# Designing a minibinder for a CGNR zinc finger protein

The target is a zinc finger CGNR domain-containing protein from Bacillales.

Target sequence: MDSSHFLLGGSPWLNLVNTRHMHNKRIRDVLAEPAAAQQWLNANQLYMAPGASAESEPLRKMIAELIPLRELCQEIVSDLQMRGKLSEDVLASLEKRTESLSIRAALLQTGEKISLTYAGNTDVDHVQYLIIRSIADTLEGYAPQRIRKCEHDECILHFVDTSKSGKRRWCSMEMCGNRHKAAEFYAKKKAKN

Starting binder: NLTEDQLFELYVSSFTIVKANVDDKDEIHEKMDRIFDTLMDALENGDEGVYEKLRAILKEAIQ

A model of the two together, with the target as the first chain:
Amino acid sequence: MDSSHFLLGGSPWLNLVNTRHMHNKRIRDVLAEPAAAQQWLNANQLYMAPGASAESEPLRKMIAELIPLRELCQEIVSDLQMRGKLSEDVLASLEKRTESLSIRAALLQTGEKISLTYAGNTDVDHVQYLIIRSIADTLEGYAPQRIRKCEHDECILHFVDTSKSGKRRWCSMEMCGNRHKAAEFYAKKKAKN
Amino acid sequence: NLTEDQLFELYVSSFTIVKANVDDKDEIHEKMDRIFDTLMDALENGDEGVYEKLRAILKEAIQ
Repeated sequence: MDSSHFLLGGSPWLNLVNTRHMHNKRIRDVLAEPAAAQQWLNANQLYMAPGASAESEPLRKMIAELIPLRELCQEIVSDLQMRGKLSEDVLASLEKRTESLSIRAALLQTGEKISLTYAGNTDVDHVQYLIIRSIADTLEGYAPQRIRKCEHDECILHFVDTSKSGKRRWCSMEMCGNRHKAAEFYAKKKAKN
Repeated sequence: NLTEDQLFELYVSSFTIVKANVDDKDEIHEKMDRIFDTLMDALENGDEGVYEKLRAILKEAIQ
């Protein structure tokens, strides 16, 4: 399983939505397979700050906490696509989850540069913080119309369109765009005949 | 005069070239959209000048 597919959403929260995906006309769930879930976490750089002890929480506990967060992210996508904004219920759920985070301010020194950052007090808090931060960054940076479902009929992936033109239609040209274009090309020839 | 399969083979060949020379996924999408539009026009309106039009787009990807 190619880890580049774990990043097609363009942001960790959309990549979390995309942990459910279509493969060989069947829905697969990355979070249902522990090895794949660990690879997904690694690809998205969802782990504690450097120096975290070997007392990290078990992968199964992390997966169990990611599932309800994924459900919230799915509701956010649905609201943005149907309403152009978060509904009151979804905003309240996001606010409640944000308020429940246990995080601390931390200084990170890279060479001579010092920056302020935040870290979760547990692995679960840290991963949830990073995902919630990615939601906020996306909504600050892009209009809701830029968060889209892939236009290939059998694909269920979502992504943020960061292109200059704002006209990106596919989660991946190789996986979905080329398939759709082949179907369109041959369907057009039939109509012309 | 190119057949529909020959025209779509130009699309597939062009994708191989673009993917090999362009790292930015958004740029890959943009280039392939333009190539597709060129080939749809060739399918609908005739393939005169299609190679020159494709070559121009591919030159941008290689540079």

All structures and binding effects here are computed rather than measured, and may be mistaken.

## The two ends of the binder's second helix

Trial 1, H29Q/L43K, is predicted to bind better than the starting design. Binder His29 lies against target Arg168, Trp170 and Ser172 and hydrogen-bonds to the Met173 backbone. Gln29 bonds instead to the backbone of target Lys167 and Arg169, a role that suits a flexible amide. Farther along helix 2, Lys43 gives up the leucine's contacts with target Lys188, Lys189 and Lys192, but stays against Phe185 and bonds to its backbone. Either replacement could account for the gain. Both enter the template, the best design so far, on which each new trial builds.

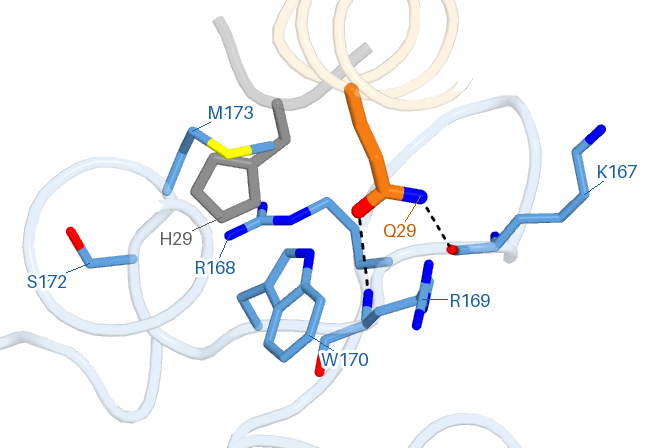
H29Q beside target Lys167, Arg169 and Met173, with the old side chain gray, the new one orange and target residues blue. Dashes in these pictures mark polar contacts in a single prediction; only those that persist from model to model count as bonds in the text.

## Facing the target's helix and loop

Trial 2, Y11E/M40L, is predicted to bind far worse. In the template, binder Tyr11 hydrogen-bonds to target Asn178 and rests against Lys181, while binder Met40 touches target Glu184 and Phe185. The variant cannot be placed reliably, so its contacts are unknown. Losing the tyrosine ring is a plausible cause, though the two replacements cannot be separated.

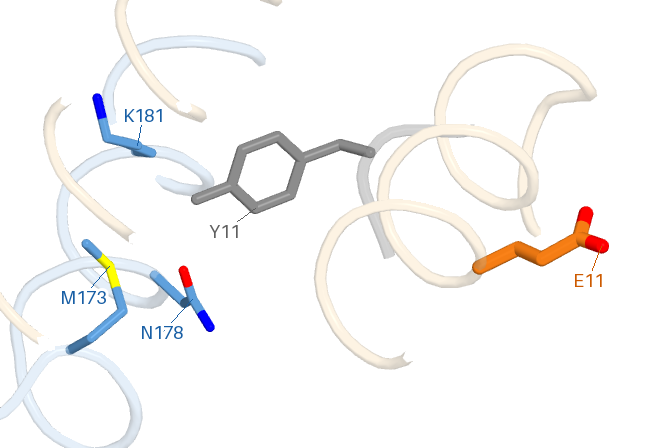
Y11E, overlaid on the template's pose, with target Met173, Asn178 and Lys181.

Trial 3, D26Q/F36W, also underperforms badly in silico. Binder Asp26 hydrogen-bonds to the target loop from Ser163 to Ser165, and binder Phe36 sits against target Lys181, Glu184 and Phe185. Both new side chains are larger and might crowd their sites, but no trustworthy model of the complex emerges to show it.

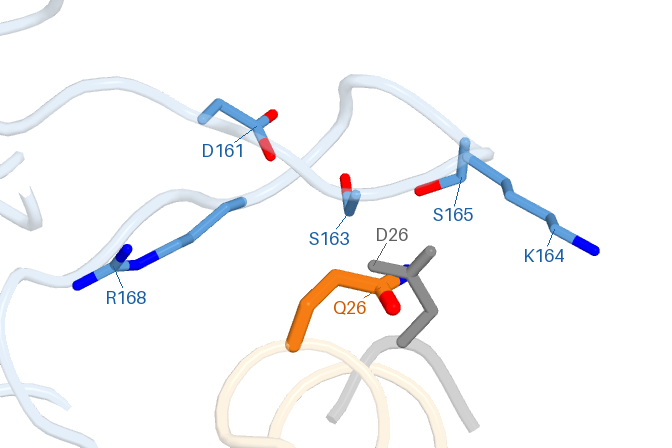
D26Q near target Asp161, Ser163, Lys164, Ser165 and Arg168.

Trial 4, D24N, is predicted to be neutral. Neither side chain at this binder loop position makes a lasting target contact, which may be why removing the charge matters little. The template keeps Asp24.

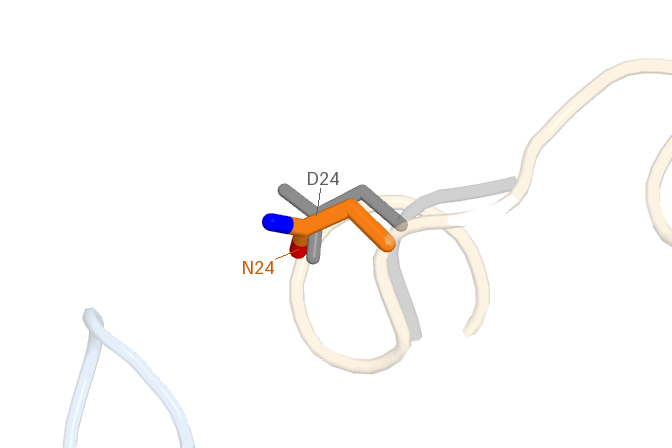
D24N, with no target residue near enough to draw.

Trial 5, Q29R, is predicted to destabilize the complex greatly. Binder Gln29 bonds to the backbone of target Lys167 and Arg169, whereas the arginine variant has no convincing bound position. A longer, positive side chain probably fits poorly beside a target loop that already carries Lys167, Arg168 and Arg169.

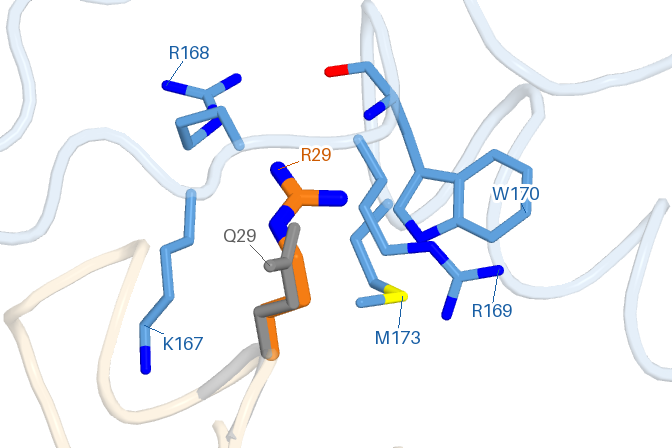
Q29R, overlaid on the template's pose, with target Lys167 to Trp170 and Met173.

Trial 6, K25E/E27D/M40V, is predicted to bind far better. Binder Lys25 holds a positive charge near target Arg168. Glu25 instead nestles against Arg168 and Ser172 and hydrogen-bonds to the Met173 backbone. Binder position 27 has no steady contact before or after, and Val40 keeps target Phe185 while losing Glu184. The unchanged binder Asp26 also gains contact with target Thr162. Relief of charge repulsion is a likely contributor, although K25E is not tested alone. All three replacements join the template.

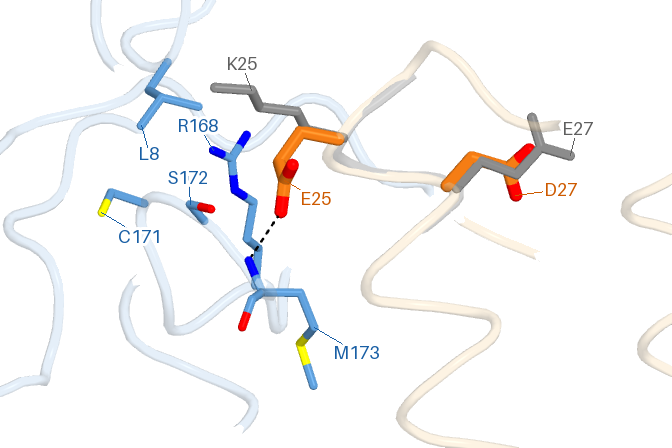
K25E and E27D near target Arg168, Ser172 and Met173, with the old binder overlaid on the new pose.

## Around target Met173 and Phe185

Trial 7, E4L/M32L/F36D, underperforms severely in silico. In the template, binder Glu4 touches target Phe185 and Tyr186, binder Met32 meets target Met173, and binder Phe36 covers part of the target helix. The variant yields no dependable complex. Putting a carboxylate in place of a ring, next to target Glu184, looks costly, but the other replacements may contribute.

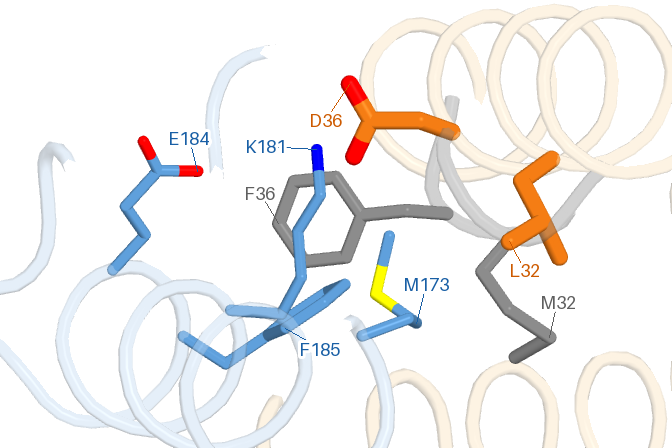
F36D and M32L with target Met173, Lys181, Glu184 and Phe185.

Trial 8, F36M, is predicted to be deleterious. Binder Met36 still reaches target Lys181 and Phe185 but loses Glu184, and binder Phe8 loses its contact with target Lys181. This single replacement suggests that hydrophobicity is not enough here, and that the flat shape of phenylalanine matters too.

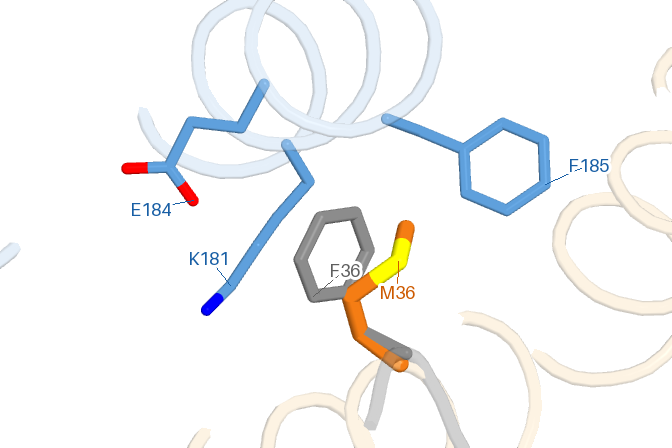
F36M beside target Lys181, Glu184 and Phe185.

Trial 9, F15Y/E25I/D33K, is predicted to bind far worse. Binder Tyr15 keeps the phenylalanine's contacts with target Met173, Glu174 and Asn178. Binder Ile25 still touches target Arg168 but loses Ser172 and the backbone bond to Met173. Binder Lys33 forfeits the aspartate's salt bridge to target Lys181 and finds no steady partner. The contacts point toward the two lost acids, without clearing the tyrosine.

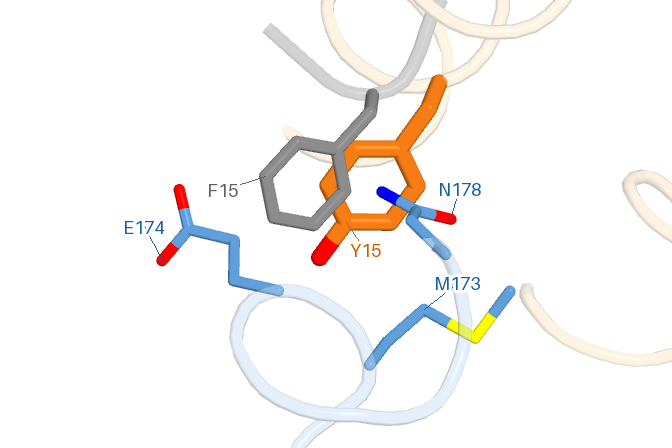
F15Y with target Met173, Glu174 and Asn178.

Trial 10, F15L/D26H/Q29L, is predicted to be strongly deleterious. It removes the binder's ring beside target Met173, Asp26's salt bridge to target Arg168, and the bond Gln29 now makes to the backbone of target Trp170. A leucine side chain cannot supply that hydrogen bond. With three changes and no reliable placement, however, the cause stays unresolved.

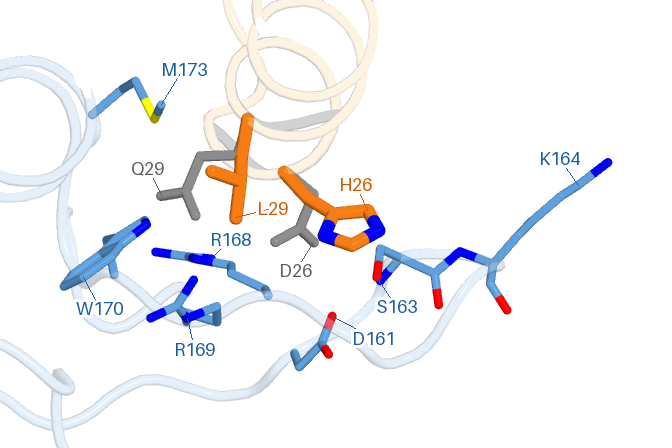
D26H and Q29L, overlaid on the template's pose, near target Ser163, Arg168, Trp170 and Met173.

Trial 11, K43W, is predicted to destabilize the complex. Binder Trp43 touches target Phe185 and Lys192 but lacks the lysine's bond to the Phe185 backbone. Some contacts appear elsewhere, yet binder Glu4 and Asp5 both let go of target Tyr186, and binder Phe8 leaves target Lys181. The bulky ring may shift the binder at the expense of helix 1. Lys43 stays.

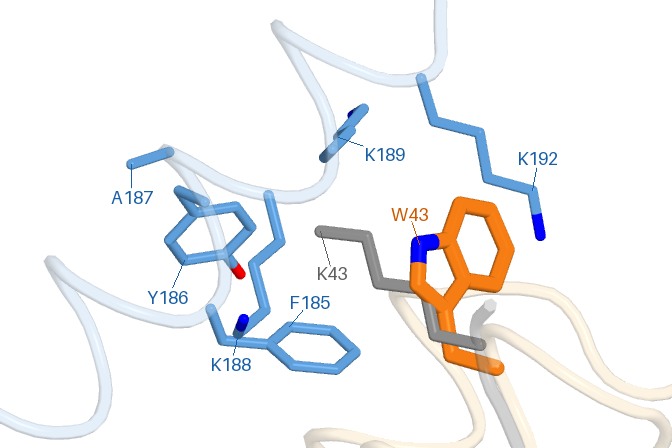
K43W beside target Phe185 to Lys189 and Lys192.

## Beside target Ser165

Trial 12, E30D, outperforms the template in silico. Binder Glu30 has no persistent target contact, whereas Asp30 hydrogen-bonds to target Ser165. The charge is unchanged, so the gain probably comes from geometry: the shorter, less flexible side chain holds its carboxylate where the serine can meet it. Asp30 is carried forward.

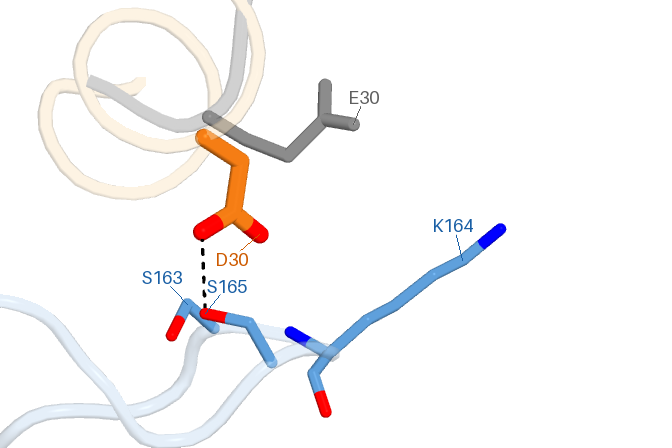
E30D with target Ser163, Lys164 and Ser165.

## Along the binder's first helix

Trial 13, F15K/E44P, is predicted to bind worse. Binder Phe15 rests on target Met173 and Glu174, but Lys15 touches only Asn178, and binder Tyr11 loses its hold on that same asparagine. No salt bridge to target Glu174 appears in compensation. Neither Glu44 nor Pro44 of the binder makes steady target contact, though proline could disturb helix 2 and share responsibility.

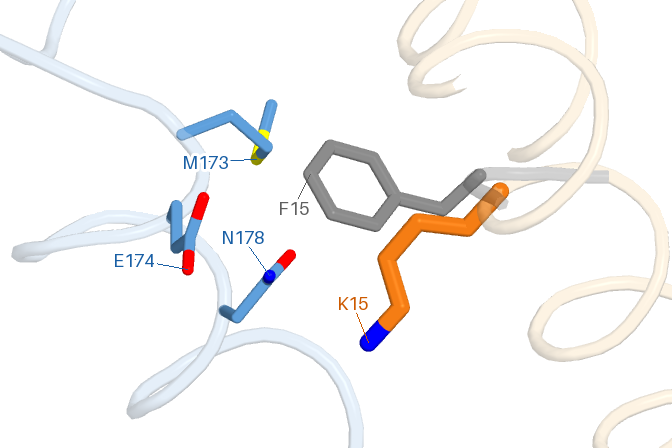
F15K near target Met173, Glu174 and Asn178.

Trial 14, E4D, is predicted to leave binding about the same. Binder Asp4 keeps the contacts with target Phe185 and Tyr186 and adds a salt bridge to Lys190, while binder Lys43 picks up target Lys188 and Ala191. The contacts do not explain the lack of benefit, a reminder that added interactions need not improve a design. The template retains Glu4.

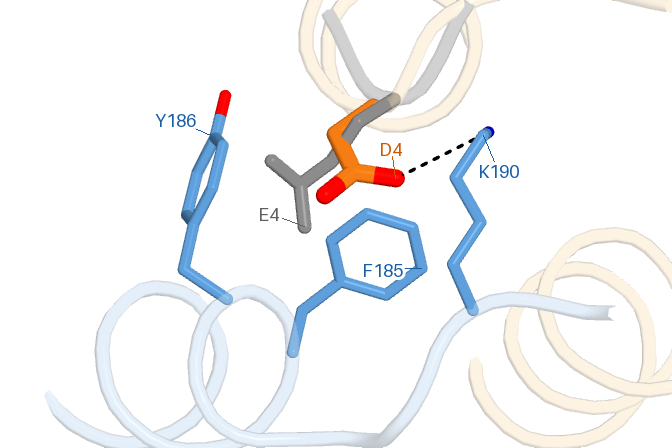
E4D with target Phe185, Tyr186 and Lys190.

Trial 15, F15L alone, underperforms by a wide margin in silico. Where binder Phe15 lies against target Met173 and Glu174, Leu15 only grazes Met173 and Asn178. Its neighbours suffer too: binder Tyr11 loses target Asn178, and binder Met32 loses target Met173. New contacts with target Ser163 and Arg168 do not compensate. Since both leucine and lysine at position 15 come with this loss at Tyr11, the ring seems to support the surrounding cluster.

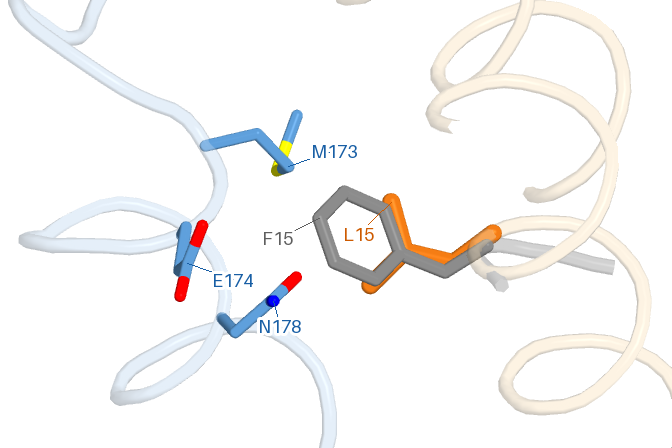
F15L beside target Met173, Glu174 and Asn178.

## The target loop around Thr162

Trial 16, D26G, is predicted to be beneficial. Binder Asp26 hydrogen-bonds to target Thr162 and forms a salt bridge with Arg168, but also sits near the negative Asp161. Gly26 merely brushes target Ser163 and Arg168, and binder Gln29 loses contact with that arginine. In exchange, binder Asp24 bonds to target Thr162, and both it and binder Asp27 settle against target Ser163. Removing the side chain may relieve repulsion and let these neighbours approach. Gly26 is kept.

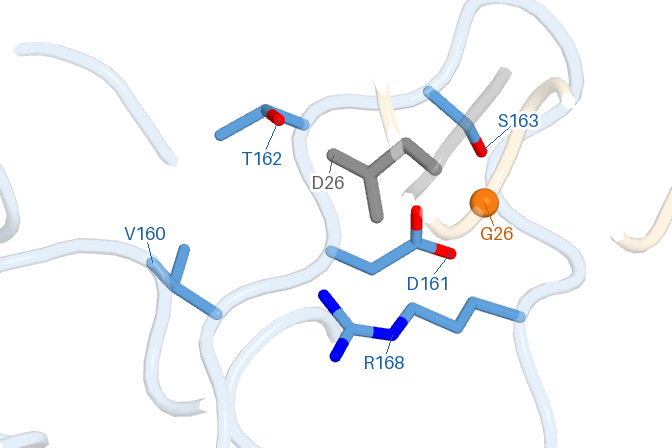
D26G with target Val160 to Ser163 and Arg168.

## The whole interface

The best design carries K25E/D26G/E27D/H29Q/E30D/M40V/L43K. It is predicted to bind far better than the start, with a confidently modelled interface.

Final binder: NLTEDQLFELYVSSFTIVKANVDDEGDIQDKMDRIFDTLVDAKENGDEGVYEKLRAILKEAIQ

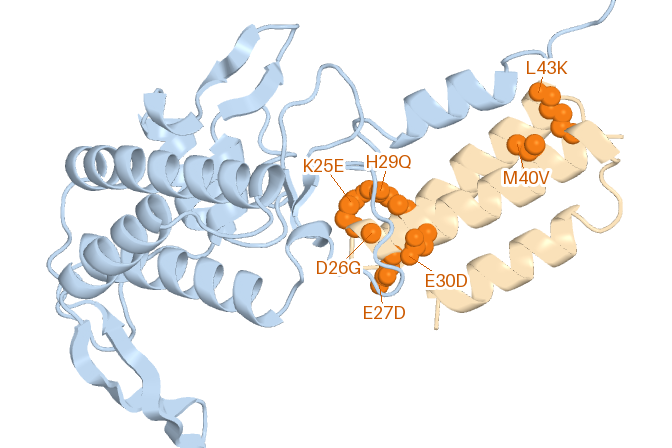
The final complex, with the target pale blue, the binder pale orange and side chains that differ from the start as orange spheres.

The predictions favor an aromatic core on the binder: Phe15 against target Met173 and Glu174, and Phe36 against target Lys181, Glu184 and Phe185. Single replacements support both. Binder Tyr11 at target Asn178 and binder Asp33 at target Lys181 also look worth keeping, though they change only alongside other positions. Support for binder Leu7 and Phe8 on target Phe185, and for binder Lys19 opposite target Glu174, comes from modelled contacts alone.

Along the target's basic loop, the predictions favor acidic or neutral polar binder residues: Glu25 and Gln29 for bonds to the target backbone, and the short Asp30 for target Ser165. Acid is not preferred everywhere, since glycine does better at binder position 26, near target Asp161. At the other end of helix 2, Val40 and Lys43 both meet target Phe185.

The changes to avoid in the binder, by these predictions, are leucine at 15, arginine at 29, methionine at 36 and tryptophan at 43. Less certainly, positive charge is also disfavored at 25 and 33, where it would face target Arg168 and Lys181.